The nanobody in this run covered a largely oily patch on a STAS domain-containing protein from Mycobacteriaceae, a surface built from helices and the loops beside them. All structures and outcomes here came from computer predictions assessed at the interface, and none was measured.

The target sequence: MTTPLTVQTRREEDTVVLEAVGEIDASNVSRFAEALDTATSQATDKLVVDLSAVEYLDSAAINVLVPHAESLHIVANPLLLRAFQVSGLAALARIDEAARDGNH

The starting nanobody: EVQLVESGGGLVQTGGSLRLSCTASGSIFGFLFVGWYRQVPGTQYELVAGIFNGGYTAYEDSVKGRFTISRDNAKNTLYLQMNSLKPEDTGMYYCAGLKDIWSDPSWGQGTQVTVSS

Residues are numbered sequentially along each chain, without an antibody numbering scheme. Every mutation was in the nanobody's binding loops, CDR1 to CDR3, and each step was compared with the working design, the best one up to that point.

The first step paired Leu32→Asn in CDR1 with Tyr56→Val in CDR2. The leucine had rested against target Ser59 and Ile62, the tyrosine against target Val66 and Pro67. The result was a large predicted loss. Asn32 hydrogen-bonded to target Asn63 but let go of Ile62, while Val56 no longer reached Pro67. The new bond probably could not repay the lost nonpolar contact.

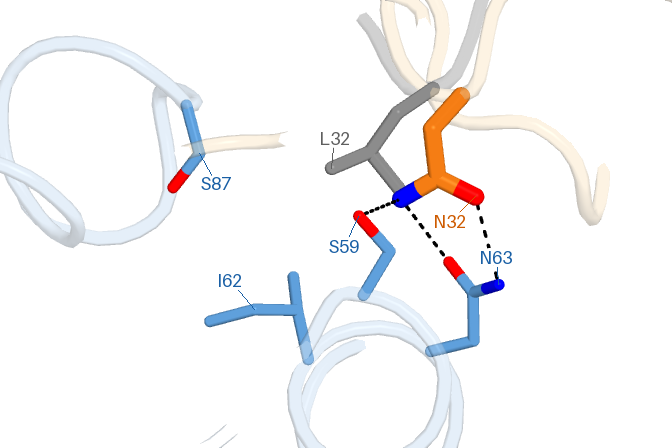
Leu32→Asn near target Ser59, Ile62 and Asn63, with the old side chain gray, the new one orange and target residues blue. Here and below, any dashes link polar atoms that lie close in one sampled model; the text counts only contacts that most of the models share.

Next came Phe33→Leu in CDR1 and Ile101→Leu in CDR3. Phe33 had lain over target Ser87 and Gly88, and Ile101 among target Leu57, Asp58, Ile62 and Ala83. Predicted affinity decreased. Leu101 kept those neighbors and added a backbone hydrogen bond to target Ser59, and binder Lys64 gained a salt bridge with target Glu70. However, binder Leu33 and Phe52 both lost target Gly88, and binder Trp102 lost target Leu80. Glycine leaves room for a flat ring to lie close, which leucine may have imitated poorly.

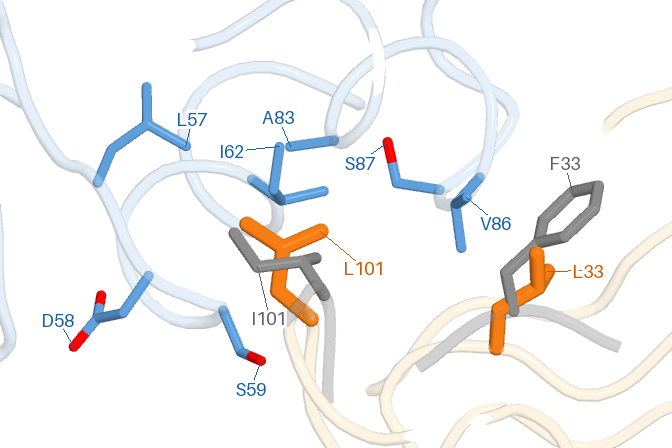
Ile101→Leu and Phe33→Leu beside target Leu57, Ile62, Ala83 and Ser87.

Phe33→Tyr was then combined with Trp102→Ser. Phe33 covered target Ser87 and Gly88, while the CDR3 tryptophan touched target Tyr56, Leu80 and Ala83 and hydrogen-bonded to the backbone of Leu57. This pair came out far behind in the prediction, with no reliable placement on the target. Serine could hardly fill a tryptophan's space, though the tyrosine may have contributed too.

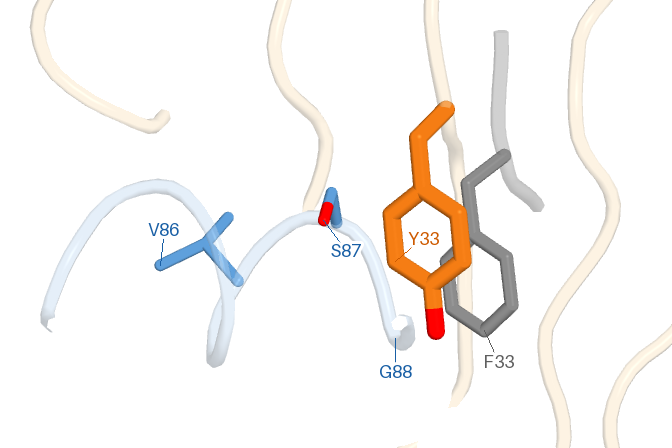
Phe33→Tyr next to target Val86, Ser87 and Gly88.

The fourth step made Asp100→Lys and Ile101→Leu in CDR3. Asp100 had only grazed target Ser59, whereas Ile101 sat among target Leu57, Asp58, Ile62 and Ala83. The pair was computed to be favorable, and both mutations entered the working design. Leu101 touched the same four residues and Lys100 found no lasting partner, so the contacts did not explain the gain. Removing a negative charge near target Asp58 was one possible cause.

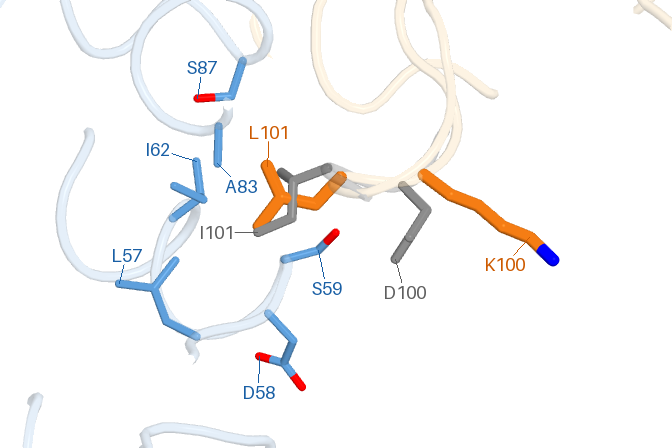
Ile101→Leu and Asp100→Lys near target Leu57, Asp58, Ser59 and Ile62.

Phe33→Lys and Leu101→Tyr followed, replacing the ring over target Ser87 and Gly88 and the leucine beside target Leu57, Asp58, Ile62 and Ala83. Predicted affinity fell sharply, and the model could not settle on a binding position. Burying lysine's charge would be costly, and tyrosine may have been too bulky for its site.

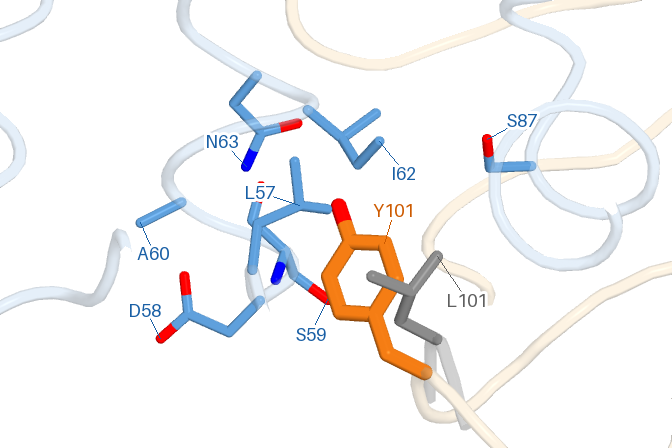
Leu101→Tyr, laid onto the earlier design's pose, among target Leu57, Asp58, Ser59 and Ile62.

The sixth step joined Leu32→Asn to Ala58→Ile in CDR2. In the working design, Leu32 touched target Ser59 and Ala58 touched target Leu92. A large predicted loss followed, without a trustworthy complex to inspect. Asparagine offered less nonpolar surface, and isoleucine may have crowded a spot where a methyl group already reached the target.

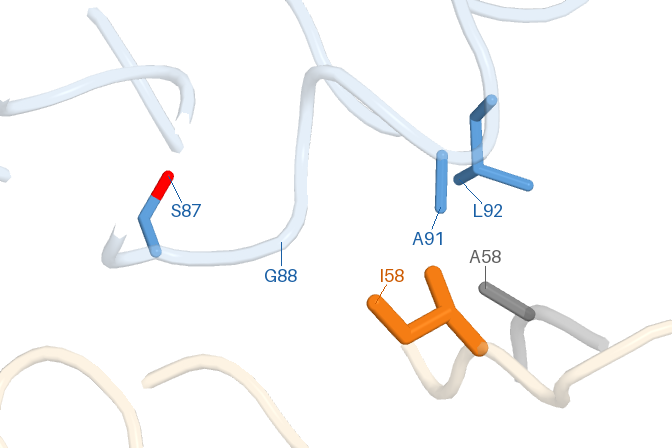
Ala58→Ile near target Gly88, Ala91 and Leu92.

Leu32→Asp and Leu98→Tyr altered the leucine against target Ser59 and the CDR3 leucine against target Val86 and Ser87. They were computed to be strongly unfavorable, and the binding arrangement became uncertain. Either a partly buried carboxylate or an oversized ring could have been responsible.

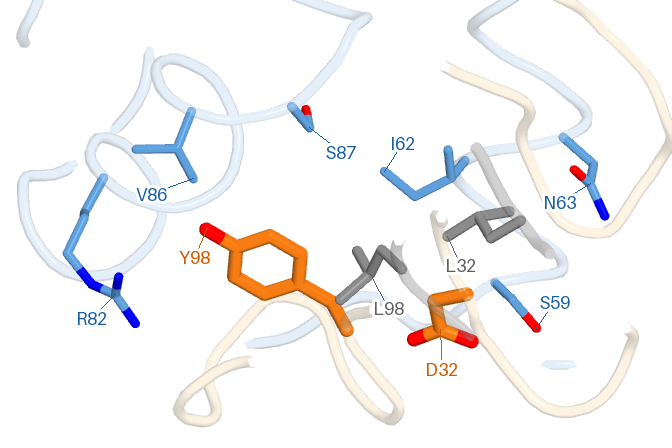
Leu32→Asp and Leu98→Tyr with target Ser59, Ile62, Val86 and Ser87.

Another step combined the binder's Tyr56→Glu, at the contact with target Val66 and Pro67, with Leu98→Phe, at the contact with target Val86 and Ser87. The variant finished far behind in the prediction and could not be docked with confidence. Valine and proline offer glutamate no charged partner, and this second aromatic at binder position 98 hinted at limited room there.

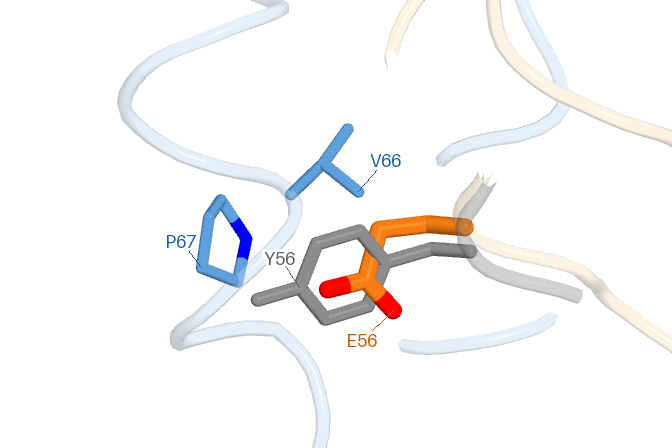
The binder's Tyr56→Glu beside target Val66 and Pro67.

The ninth step made Asn53→Gln and Tyr56→Val in CDR2. Asn53 had no lasting contact, and the tyrosine lay against target Val66 and Pro67. Predicted affinity increased, and both mutations were carried forward. Gln53, longer by one carbon, hydrogen-bonded to target Asn63, while Val56 held Val66 alone. Since Val56 had also appeared in the first step, the loss there now seemed more likely to stem from Asn32.

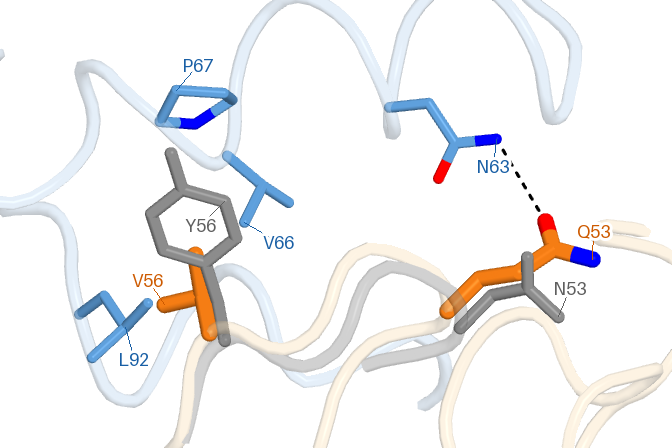
Tyr56→Val and Asn53→Gln near target Asn63, Val66 and Pro67.

Leu32→Ala then arrived with Lys100→Asn. The leucine was touching target Ser59 and Ile62, and the lysine just brushed Ser59. This was a large predicted loss, leaving no dependable pose. Given how little the lysine touched, shortening the leucine was the likelier cause.

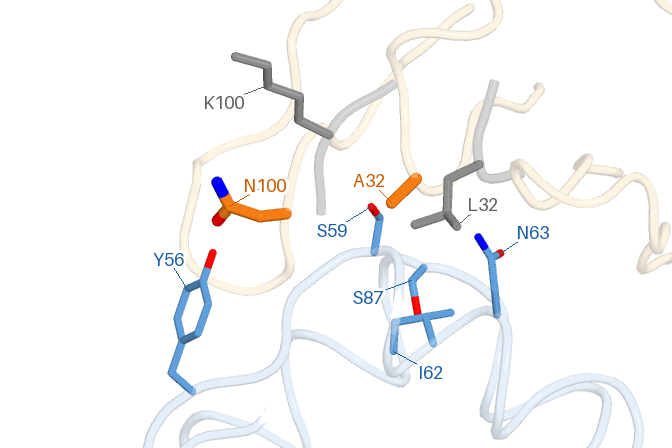
Leu32→Ala and Lys100→Asn near target Ser59, Ile62 and Asn63.

Phe52→Val and Ala58→Leu changed two neighbors in CDR2. Phe52 spanned target Val66, Gly88, Leu89 and Leu92, and Ala58 also met Leu92. Predicted affinity dropped steeply, and no convincing complex emerged. Valine probably could not cover the ring's hydrophobic site, and extra bulk at binder position 58 evidently did not compensate.

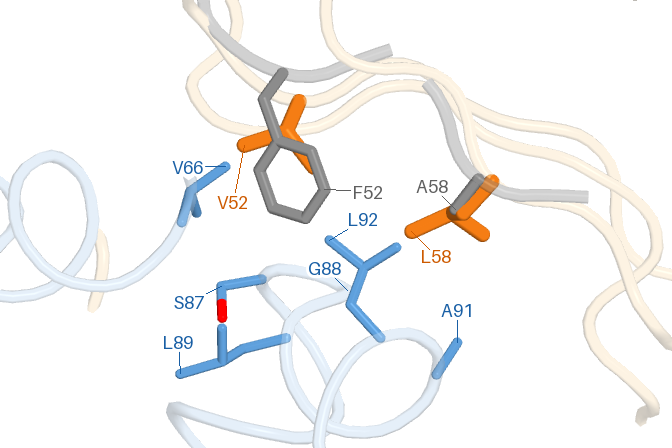
Phe52→Val and Ala58→Leu around target Val66, Gly88, Leu89 and Leu92.

The twelfth step exchanged aliphatic side chains through Leu32→Val and Val56→Leu, at the contacts with target Ser59 and Ile62 and with target Val66, respectively. It was computed to be highly unfavorable. Leu56 still touched Val66, but Val32 only skimmed target Ser59, Ile62 and Ser87. Binder Asp104 regained a salt bridge with target Arg82, while binder Leu101 lost a backbone hydrogen bond that the working design made to Ser59. Position 32 seemed to need leucine's reach as well as its oiliness.

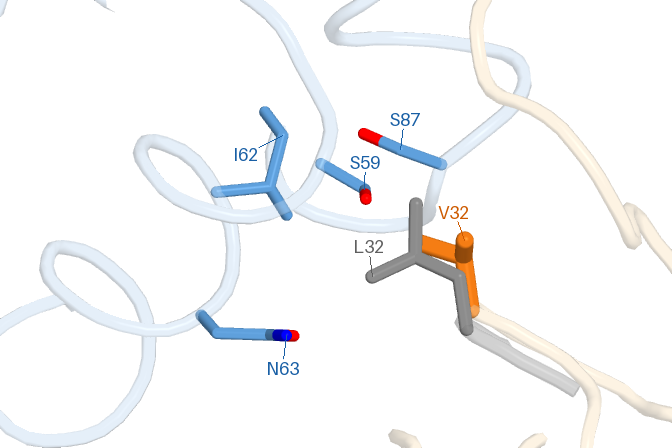
Leu32→Val facing target Ser59, Ile62 and Ser87.

Phe33→Thr and Trp102→His replaced the ring over target Ser87 and Gly88 and the ring against target Tyr56, Leu80 and Ala83. The design came out far behind in the prediction. Thr33 touched Ser87 and hydrogen-bonded to its backbone but lost Gly88, and binder Phe52 picked up Ser87. His102 preserved the contact with target Tyr56 and the bond to target Leu57's backbone, yet missed Leu80 and Ala83. Hydrogen bonds apparently could not substitute for broad ring surfaces.

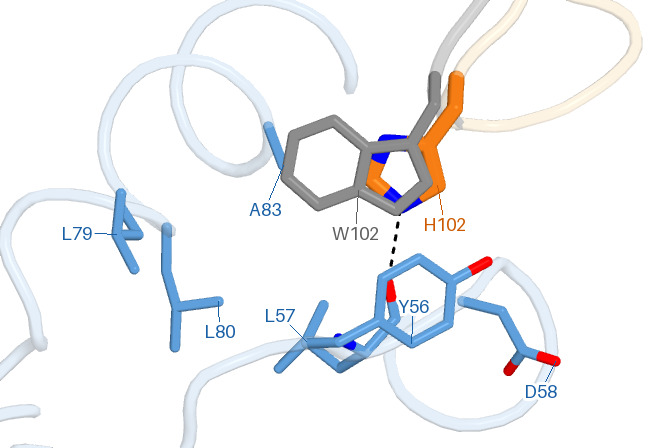
Trp102→His among target Tyr56, Leu57, Leu80 and Ala83.

Phe33→Tyr and Trp102→Asn revisited the same two rings, one at target Ser87 and Gly88, the other at target Tyr56, Leu57, Leu80 and Ala83. The predicted loss was large, and the nanobody's placement was unresolved. A small amide likely left much of the tryptophan's site empty, so the tyrosine's own effect remained unknown.

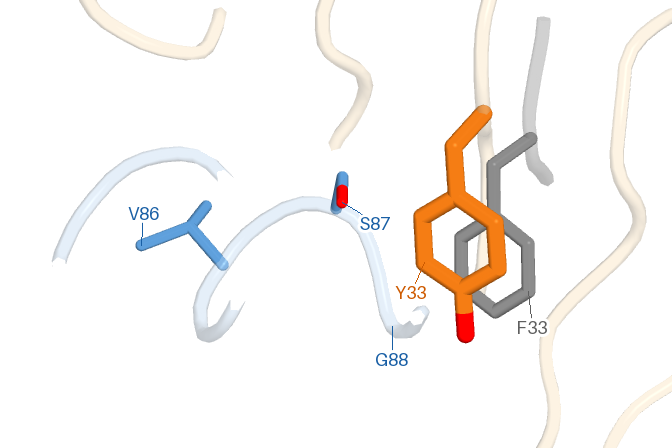
Phe33→Tyr alongside target Val86, Ser87 and Gly88.

The fifteenth step introduced Leu32→Gln, where leucine met target Ser59 and Ile62, and Phe52→Tyr, where phenylalanine met target Val66, Gly88, Leu89 and Leu92. Predicted affinity decreased greatly. Gln32 hydrogen-bonded to target Asn63 but lost Ile62. Tyr52 bonded to the backbones of target Ser87 and Leu89 but gave up its packing against Leu89. Binder Tyr37 and Gln44 gained contacts with target Val86 and Arg82, respectively, while binder Leu101 lost its bond to Ser59. The added polar groups may have shifted the nanobody out of its snug fit.

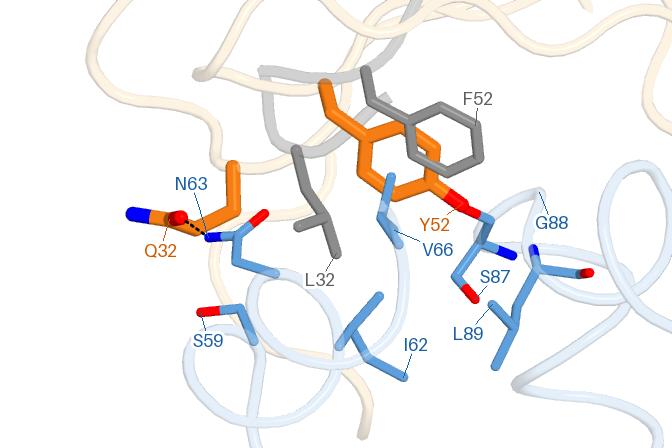
Phe52→Tyr and Leu32→Gln with target Ile62, Asn63, Ser87 and Leu89.

Gly54→Val in CDR2 and Pro105→Met in CDR3 changed two residues that had no consistent contact with the target. They brought a predicted gain and joined the working design. Val54 settled against target Asn63 and Val66, and Met105 reached target Val86. Both plausibly buried more nonpolar surface at the rim, though their shares could not be separated.

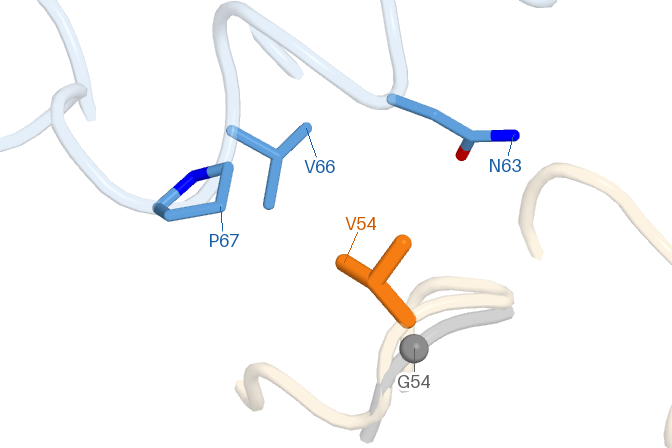
Gly54→Val beside target Asn63, Val66 and Pro67.

Phe52→Ile and Val56→Asn altered the ring spanning target Val66, Gly88, Leu89 and Leu92 and the valine that also touched Val66. The combination was computed to be very unfavorable, with no clear binding pose. Isoleucine probably lacked the ring's breadth, and asparagine was a poor chemical match for the target's valine.

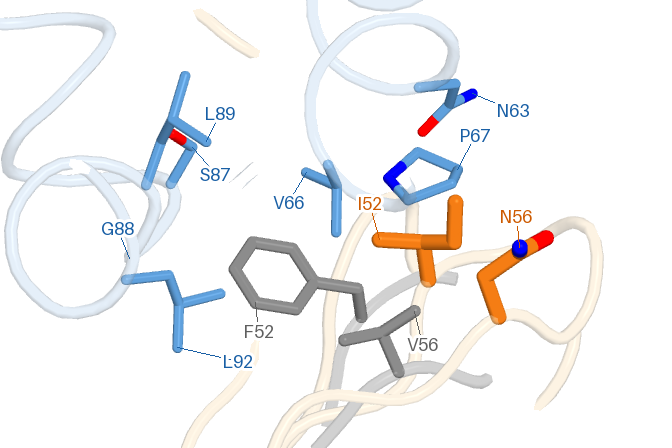
Phe52→Ile and Val56→Asn near target Val66, Leu89 and Leu92.

The best design overall came from the sixteenth step and carried Asn53→Gln, Gly54→Val, Tyr56→Val, Asp100→Lys, Ile101→Leu and Pro105→Met. It came out far ahead of the start in the prediction, with a confidently modelled interface.

The final nanobody: EVQLVESGGGLVQTGGSLRLSCTASGSIFGFLFVGWYRQVPGTQYELVAGIFQVGVTAYEDSVKGRFTISRDNAKNTLYLQMNSLKPEDTGMYYCAGLKKLWSDMSWGQGTQVTVSS

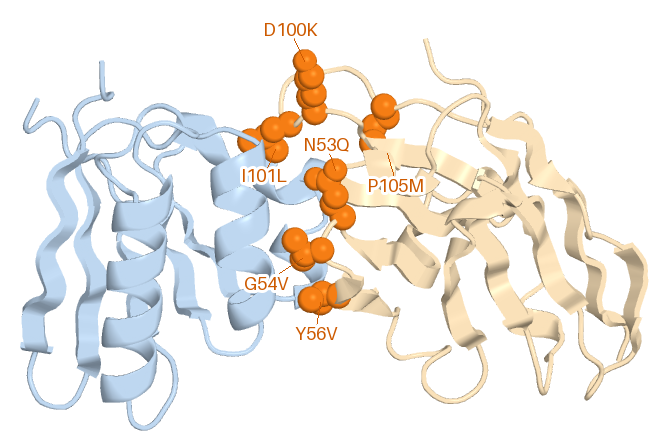
The final complex, with the target pale blue, the binder pale orange and side chains that differ from the start as orange spheres.

Because mutations always came in pairs, the lessons for single positions were inferences. The predictions favored keeping the binder's hydrophobic core: Leu32 against target Ser59 and Ile62, Phe33 over Ser87 and Gly88, Phe52 among Val66, Leu89 and Leu92, and Trp102 across the target's Tyr56, Leu80 and Ala83. They also favored leucine at binder positions 98 and 101 and a small alanine at 58.

The predicted gains came largely from changes around that core, with binder Gln53 reaching target Asn63, Val54 and Val56 meeting target Val66, Met105 touching target Val86, and lysine replacing aspartate at binder position 100. What the predictions disfavored was shrinking the core side chains, making them polar or charged even when that added a hydrogen bond, and putting bulkier groups at binder positions 58, 98 or 101.